# Side-chain replacements in an antibody Fv against an AsnC family regulator

The target is an AsnC family transcriptional regulator.

Target sequence: MVRAYVLITATAGKALEVVERLRSSPGVIHADAITGEYDVIAEVEAEDIAGIGRLVVERVQSNGVLKTITCLAVQ

Starting Fv: VH: QVQLVQSGAEVKKPGASVKVSCKGSGYTSTLVLIHWVRQAPGQRLEWIGEIAVKNGNAKYNQKFKGRVTLTVDISASTAYMELSSLRSEDTAVYYCARHDIRYLEEIWGQGTLVTVSS VL: DVVMTQSPLSLPVTPGEPASISCRSSQSLQSSNGNNFLNWYLQKPGQSPQLLIYGASNRASGVPDRFSGSGSGTDFTLKISRVEAEDVGVYYCMQYFDFPPTFGQGTKVEIK

A model of the two together, with the target as the first chain:
Amino acid sequence: MVRAYVLITATAGKALEVVERLRSSPGVIHADAITGEYDVIAEVEAEDIAGIGRLVVERVQSNGVLKTITCLAVQ
Amino acid sequence: QVQLVQSGAEVKKPGASVKVSCKGSGYTSTLVLIHWVRQAPGQRLEWIGEIAVKNGNAKYNQKFKGRVTLTVDISASTAYMELSSLRSEDTAVYYCARHDIRYLEEIWGQGTLVTVSS
Amino acid sequence: DVVMTQSPLSLPVTPGEPASISCRSSQSLQSSNGNNFLNWYLQKPGQSPQLLIYGASNRASGVPDRFSGSGSGTDFTLKISRVEAEDVGVYYCMQYFDFPPTFGQGTKVEIK
């Protein structure tokens, strides 16, 4: 299993809607609204790095999301 | 090509429930979903809900929330859709589809006709 | 819900000729990264739907290269460069950008 953290900038007013959507998504371990530079953080997993990338494109980057940065867990 | 195998046609009375099964493979993968879609006679396709097979988390079209339940039995490689409080408007062919996010593959079942009549 | 509108609803075609199907959404399906959350499906007579195009322009595995998708935002097109007899059936667009996913009315392609 490969793990990653996705830092998300959400559309104004949509951070909690994005969190709710992500918490029910495949491959999402945790999702929280956060303070600071980003609005949402998601911990995700997949069988390989290509799976992480496809999960982000297909499920994370839908409506309500302006920007994502994916940070692979090094361990 | 593997096709999903759905349970057979059902005839139900209004107010009853129906449970449609969808047997396939690969239900242990993190990025596999089962979608459920129906098609009433002469009408467009309508999305009902989806379930992530590994963790069992389901999402439902609000139109059906409260009447539909999606489940997966991983050991049997079988997904289920149960629709309760049936109405005549629920007469349709019900399809399951397995979507694999990692490989961008989608495989559909053959459809299950559910007829609701008094 | 996002409304998906297809045109034409009926498309008689001559084998060997091109065909084009339009799909319009009531809101943009394009993410800030430029990806369009739009699929095309074909339902052949007596069969279940099959995925043809995902992400507006990417052919699904096993789909012949005579099928192509294009468009962005609210306007999308499926083209068949040379229609074959096996291409008859009902074509649906579907959006998955906003919840719940929704389908167009379908375009029936038939040989004239």

All structures and binding outcomes described here are computed predictions, not measurements.

## L:Ser31 to Asn

Replacing L:Ser31 with Asn is predicted to improve binding (H: and L: mark the antibody's heavy and light chains, each numbered sequentially; target residues have no prefix). This CDR-L1 serine only grazes Gln61, whereas the longer asparagine hydrogen-bonds to its backbone, which probably explains the gain. The mutant becomes the parent sequence, the basis for further replacements and comparisons.

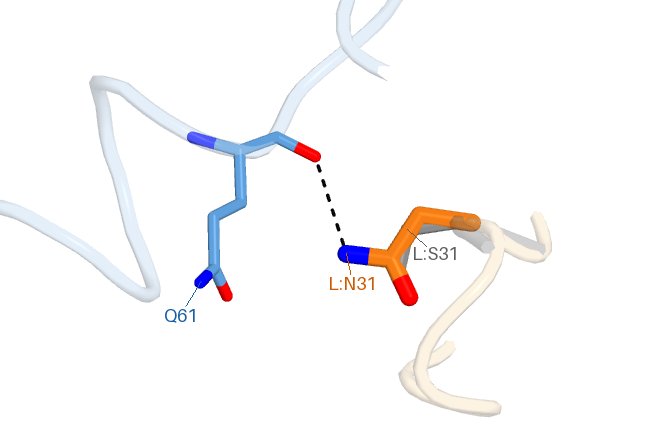
L:Ser31 to Asn beside Gln61, with the old side chain gray, the new one orange and the target blue. Dashes in these pictures mark polar contacts in a single prediction; the text counts only contacts that most of the models share.

## H:Asn55 to Lys

H:Asn55 to Lys, in CDR-H2, leaves predicted binding about the same. Asparagine brushes Ser25, while lysine hydrogen-bonds to the backbones of Arg23, Ser25 and Val28. However, H:Asn57 loses its own bond to the Arg23 backbone, which may offset the gain. The parent sequence stays.

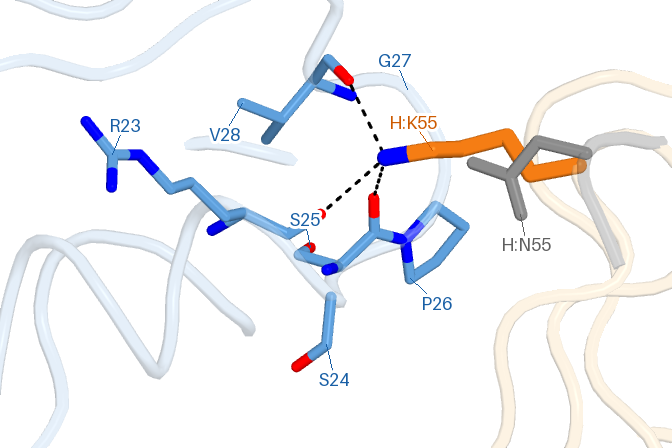
H:Asn55 to Lys with the target segment from Arg23 to Val28.

## H:Ile101 to Leu

With H:Ile101 to Leu, the modelled interaction gets weaker. From CDR-H3, isoleucine rests against Arg54, Leu55, Glu58 and Arg59 on a target helix. Leucine retains only Arg59 and picks up Pro26. Glu58 gains H:Leu104 as a partner but loses H:His99 and L:Phe37. Since the two residues are isomers, branching appears to govern the fit, and isoleucine is kept.

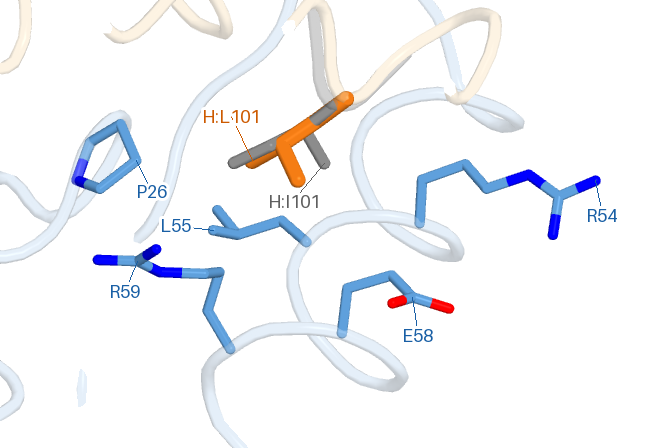
H:Ile101 to Leu among Pro26, Arg54, Leu55, Glu58 and Arg59.

## L:Pro101 to Tyr

The mutant L:Pro101 to Tyr comes out ahead in the prediction. The CDR-L3 proline has no lasting contact with the target, and tyrosine only skims Arg59. The benefit may be indirect: nearby L:Phe99 now lies against Arg21, perhaps because removing proline lets the loop adjust. L:Tyr101 joins L:Asn31 in the parent sequence.

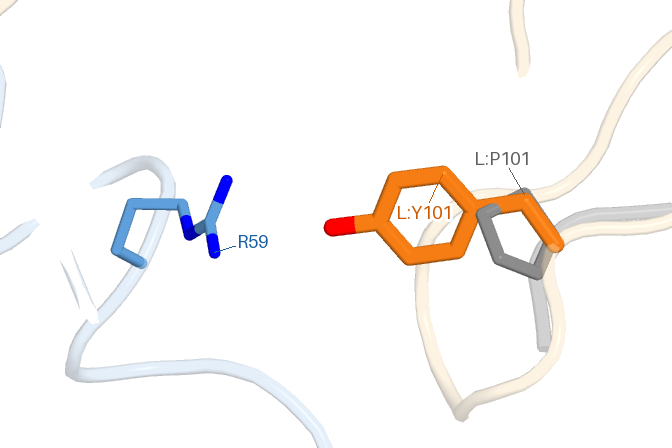
L:Pro101 to Tyr near Arg59.

## L:Asn35 to His

Predicted binding hardly moves with L:Asn35 to His in CDR-L1. Asparagine is marginally in contact with Val57 and Gln61; histidine leans on Val57 and hydrogen-bonds to Glu58. H:Leu104 and L:Tyr96 also engage Glu58, and L:Tyr101 bonds to Arg59, but H:His99 releases Glu58 and H:Ile101 leaves Leu55. The exchange seems to balance out, and the replacement is not adopted.

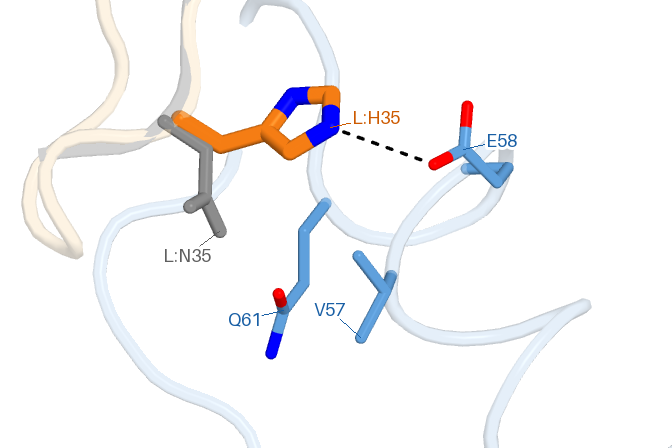
L:Asn35 to His with Val57, Glu58 and Gln61.

## L:Asn33 to Pro

L:Asn33 to Pro comes out level with the parent sequence in the prediction. A hydrogen bond from CDR-L1 to Gln61 gives way to a faint contact, and L:Ser32 no longer nestles against Leu66, while H:Ile101 gains a backbone hydrogen bond to Arg54. The lost contacts appear dispensable, but asparagine remains.

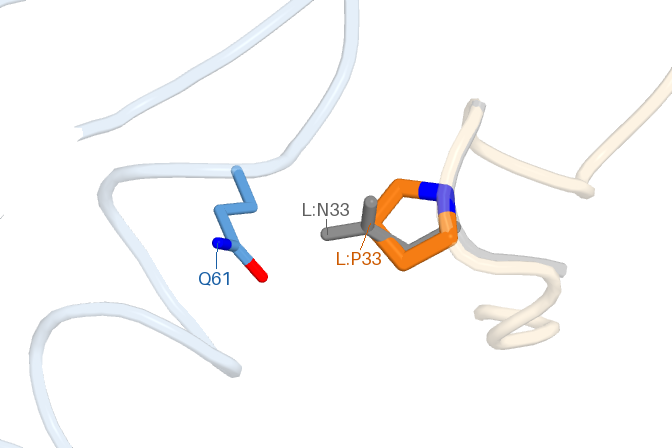
L:Asn33 to Pro next to Gln61.

## L:Phe97 to Gln

The modelled interface deteriorates sharply with L:Phe97 to Gln. The CDR-L3 phenylalanine covers Ser62 and Asn63 in a target loop. Glutamine keeps the contact with Asn63, including the bond between their backbones, but loses Ser62, and the packing of L:Ser32 against Leu66 also goes. A flexible polar side chain seems a poor substitute for the broad ring, so phenylalanine stays.

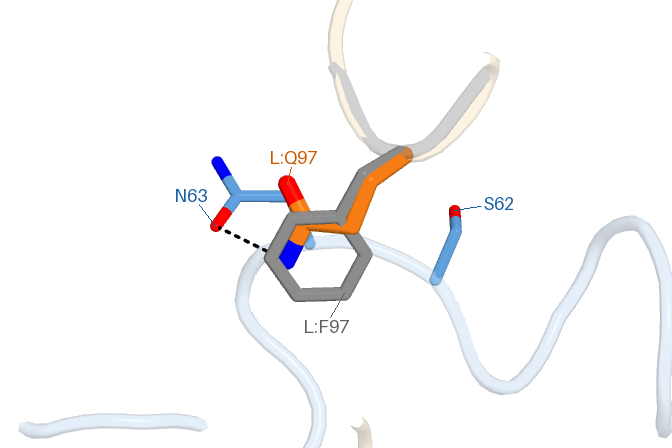
L:Phe97 to Gln beside Ser62 and Asn63.

## H:Leu104 to Lys

H:Leu104 to Lys has little effect on the modelled interaction. Both residues reach from CDR-H3 to lie along Arg54, and lysine adds a salt bridge to Glu58. The cost of stripping water from the charges may cancel their attraction. The replacement is set aside.

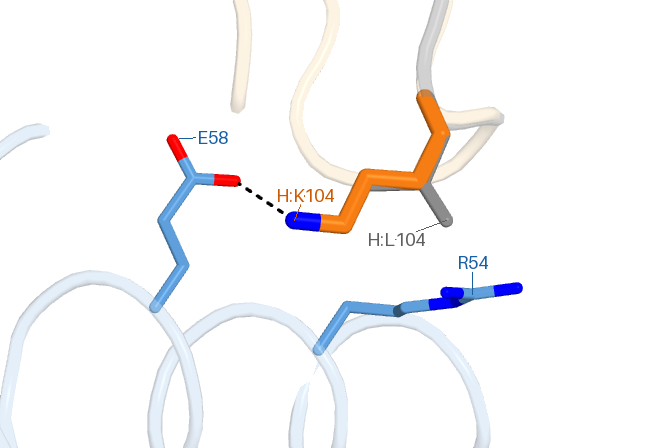
H:Leu104 to Lys with Arg54 and Glu58.

## H:Ala58 to Val

The mutant H:Ala58 to Val is predicted to bind about as well as the parent sequence. Either residue makes only glancing contact with Ser24, so the extra bulk in CDR-H2 apparently finds nothing to fill. H:Asn57 gains a hydrogen bond to the Ser25 backbone without evident benefit, and alanine is retained.

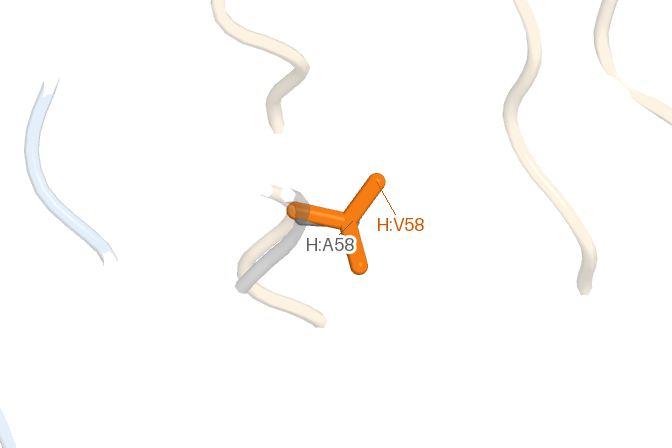
H:Ala58 to Val, with no target residue close enough to be drawn.

## H:Arg102 to Asp

H:Arg102 to Asp is predicted to impair binding severely. In the parent sequence, this CDR-H3 arginine sits against Asp48 and Ala50, forms a salt bridge with Asp48 and makes a backbone hydrogen bond to Arg54, despite their like charges. The mutant cannot be placed reliably on the target, so its contacts are unknown. Shortening the side chain and putting a negative charge near Glu47 and Asp48 are plausible causes. Arginine stays.

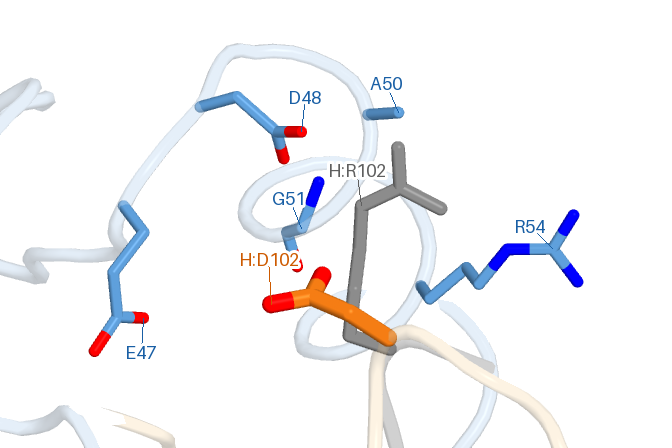
H:Arg102 to Asp, superimposed on the parent sequence's pose, with Glu47, Asp48, Ala50, Gly51 and Arg54.

## L:Ser32 to Phe

With L:Ser32 to Phe, predicted binding is essentially unchanged. The CDR-L1 serine touches Leu66 and hydrogen-bonds to its backbone. Phenylalanine gives up that bond and spreads across Gln61, Val65, Leu66 and Lys67. This looks like an even trade of a polar bond for surface contact, and it is not carried forward.

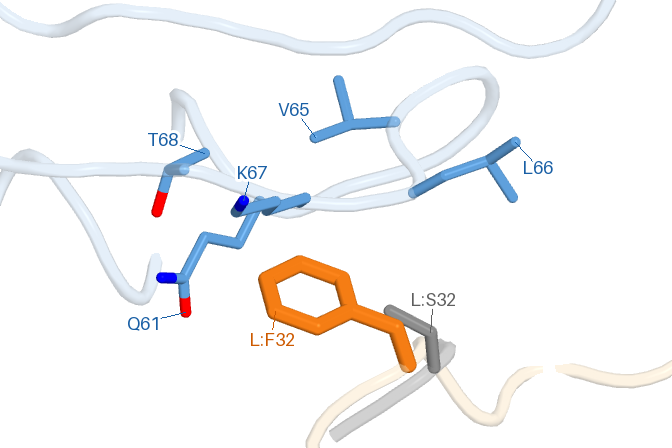
L:Ser32 to Phe with Gln61 and the stretch from Val65 to Thr68.

## H:Ala58 to Asp

The prediction is largely indifferent to H:Ala58 to Asp. Like alanine and valine, aspartate scarcely reaches Ser24, and H:Asn57 again bonds to the Ser25 backbone. Tolerance of both branching and charge suggests a position at the rim of the interface. The parent sequence is unchanged.

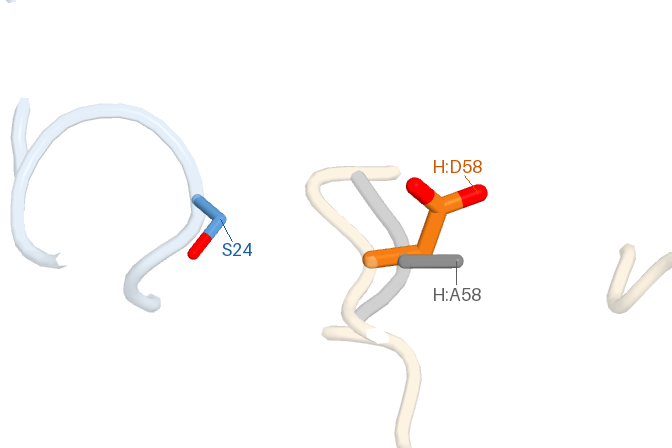
H:Ala58 to Asp near Ser24.

## L:Asn33 to Val

L:Asn33 to Val makes no appreciable difference to the modelled interaction. Valine cannot maintain the hydrogen bond to Gln61 and merely brushes that residue. Together with the proline mutant, this suggests that the bond contributes little. Valine is not taken up.

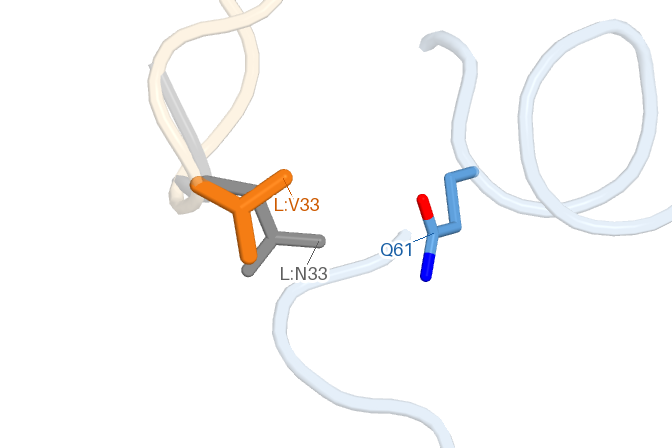
L:Asn33 to Val beside Gln61.

## H:Glu50 to Ala

The mutant H:Glu50 to Ala is predicted to bind far worse. The CDR-H2 glutamate forms a salt bridge with Arg59, which alanine cannot do, and no dependable arrangement of the mutant complex emerges. The charge pair probably helps anchor the antibody on the target helix. Glutamate is kept.

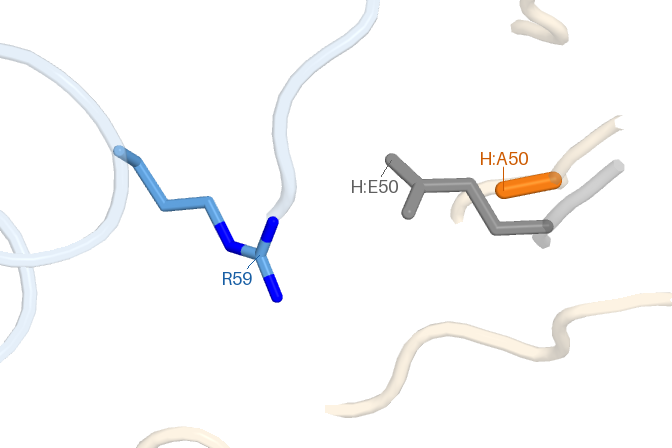
H:Glu50 to Ala with Arg59.

## H:Leu33 to Ala

Predicted binding holds steady with H:Leu33 to Ala in CDR-H1. Leucine rests on Pro26, whereas alanine only just reaches Pro26 and Arg59. Other residues may compensate, since H:Ile101 now meets Pro26 and the H:Thr30 backbone bonds to that of Gly27. Leucine remains in the parent sequence.

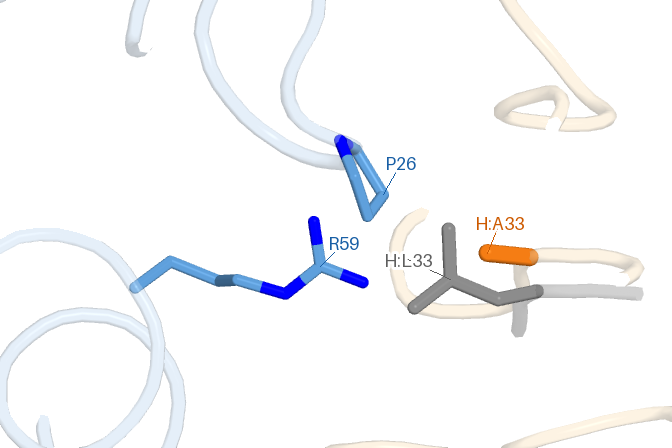
H:Leu33 to Ala near Pro26 and Arg59.

## H:Leu31 to Pro

H:Leu31 to Pro comes out far behind in the prediction. The CDR-H1 leucine fits against a nonpolar patch of Ala46, Gly51 and Leu55, which proline abandons for Pro26. Adjacent H:Thr30 loses its contacts with Met1 and Glu45 and its backbone bond to Glu47.

New salt bridges from H:Lys59 to Glu20 and from H:Arg102 to Glu47 do not make up the loss, nor does contact between H:Ile101 and Pro26. Proline probably both uncovers the patch and distorts the loop, and it is rejected.

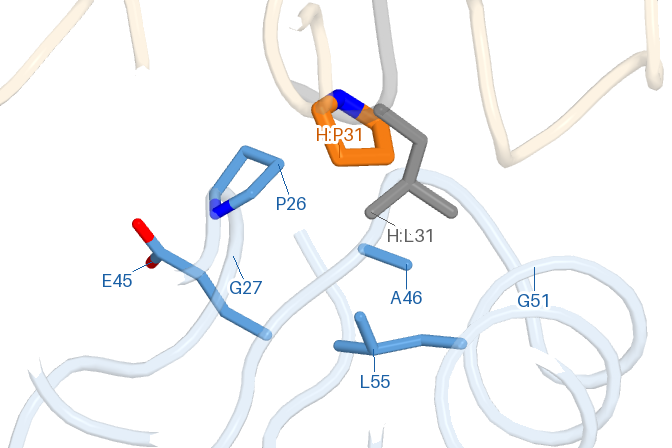
H:Leu31 to Pro with Pro26, Gly27, Glu45, Ala46, Gly51 and Leu55.

## L:Phe99 to Pro

The modelled interaction gets much weaker with L:Phe99 to Pro. Phenylalanine lies against Arg21, a favorable kind of partner for an aromatic ring, while proline makes no persistent target contact. H:Thr30 also loses Met1, and H:His99 loses Glu58. The missing ring, an altered CDR-L3 backbone or both could be responsible. Phenylalanine is retained.

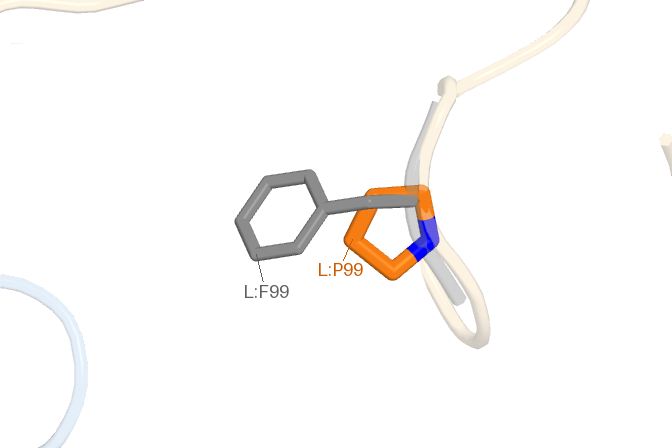
L:Phe99 to Pro, with the earlier binder superimposed on the mutant's pose and no target residue near enough to be drawn.

## The design with L:Ser31 to Asn and L:Pro101 to Tyr

The best design overall carries these two light-chain replacements. It is predicted to bind far better than the starting Fv, and its interface is modelled with confidence.

Final Fv: VH: QVQLVQSGAEVKKPGASVKVSCKGSGYTSTLVLIHWVRQAPGQRLEWIGEIAVKNGNAKYNQKFKGRVTLTVDISASTAYMELSSLRSEDTAVYYCARHDIRYLEEIWGQGTLVTVSS VL: DVVMTQSPLSLPVTPGEPASISCRSSQSLQNSNGNNFLNWYLQKPGQSPQLLIYGASNRASGVPDRFSGSGSGTDFTLKISRVEAEDVGVYYCMQYFDFPYTFGQGTKVEIK

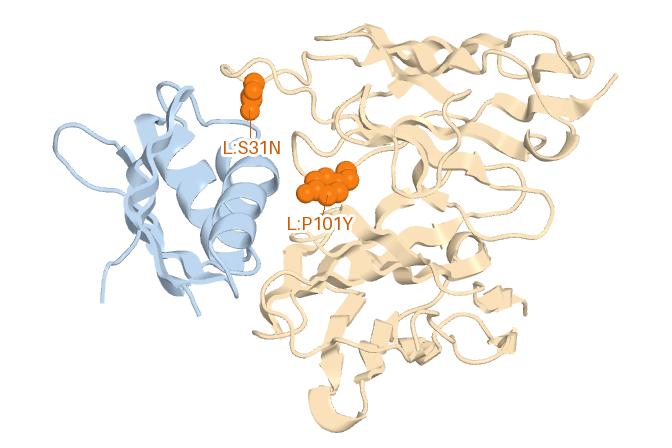
The whole final complex, with the target pale blue, the binder pale orange and the side chains of L:Asn31 and L:Tyr101 as orange spheres.

## What the predictions favor

On the heavy chain, the predictions favor complementary charge and well-fitted aliphatic side chains. H:Glu50 supplies an acid for Arg59, and H:Arg102 a long basic side chain for Asp48. H:Leu31 covers Ala46, Gly51 and Leu55, while beta-branched H:Ile101 fits the helix from Arg54 to Arg59.

On the light chain, they favor aromatic rings, with L:Phe97 over Ser62 and Asn63 and L:Phe99 against Arg21. L:Tyr101 seems to support the latter contact, and L:Asn31 provides an amide that reaches the Gln61 backbone.

H:Leu33, H:Asn55, H:Ala58, H:Leu104, L:Ser32, L:Asn33 and L:Asn35 tolerate the replacements tried, but even added contacts there bring no clear predicted gain. The changes to avoid are removing the charge of H:Glu50, reversing that of H:Arg102, altering the branching of H:Ile101, exchanging the L:Phe97 ring for a flexible polar group, and putting proline in place of H:Leu31 or L:Phe99.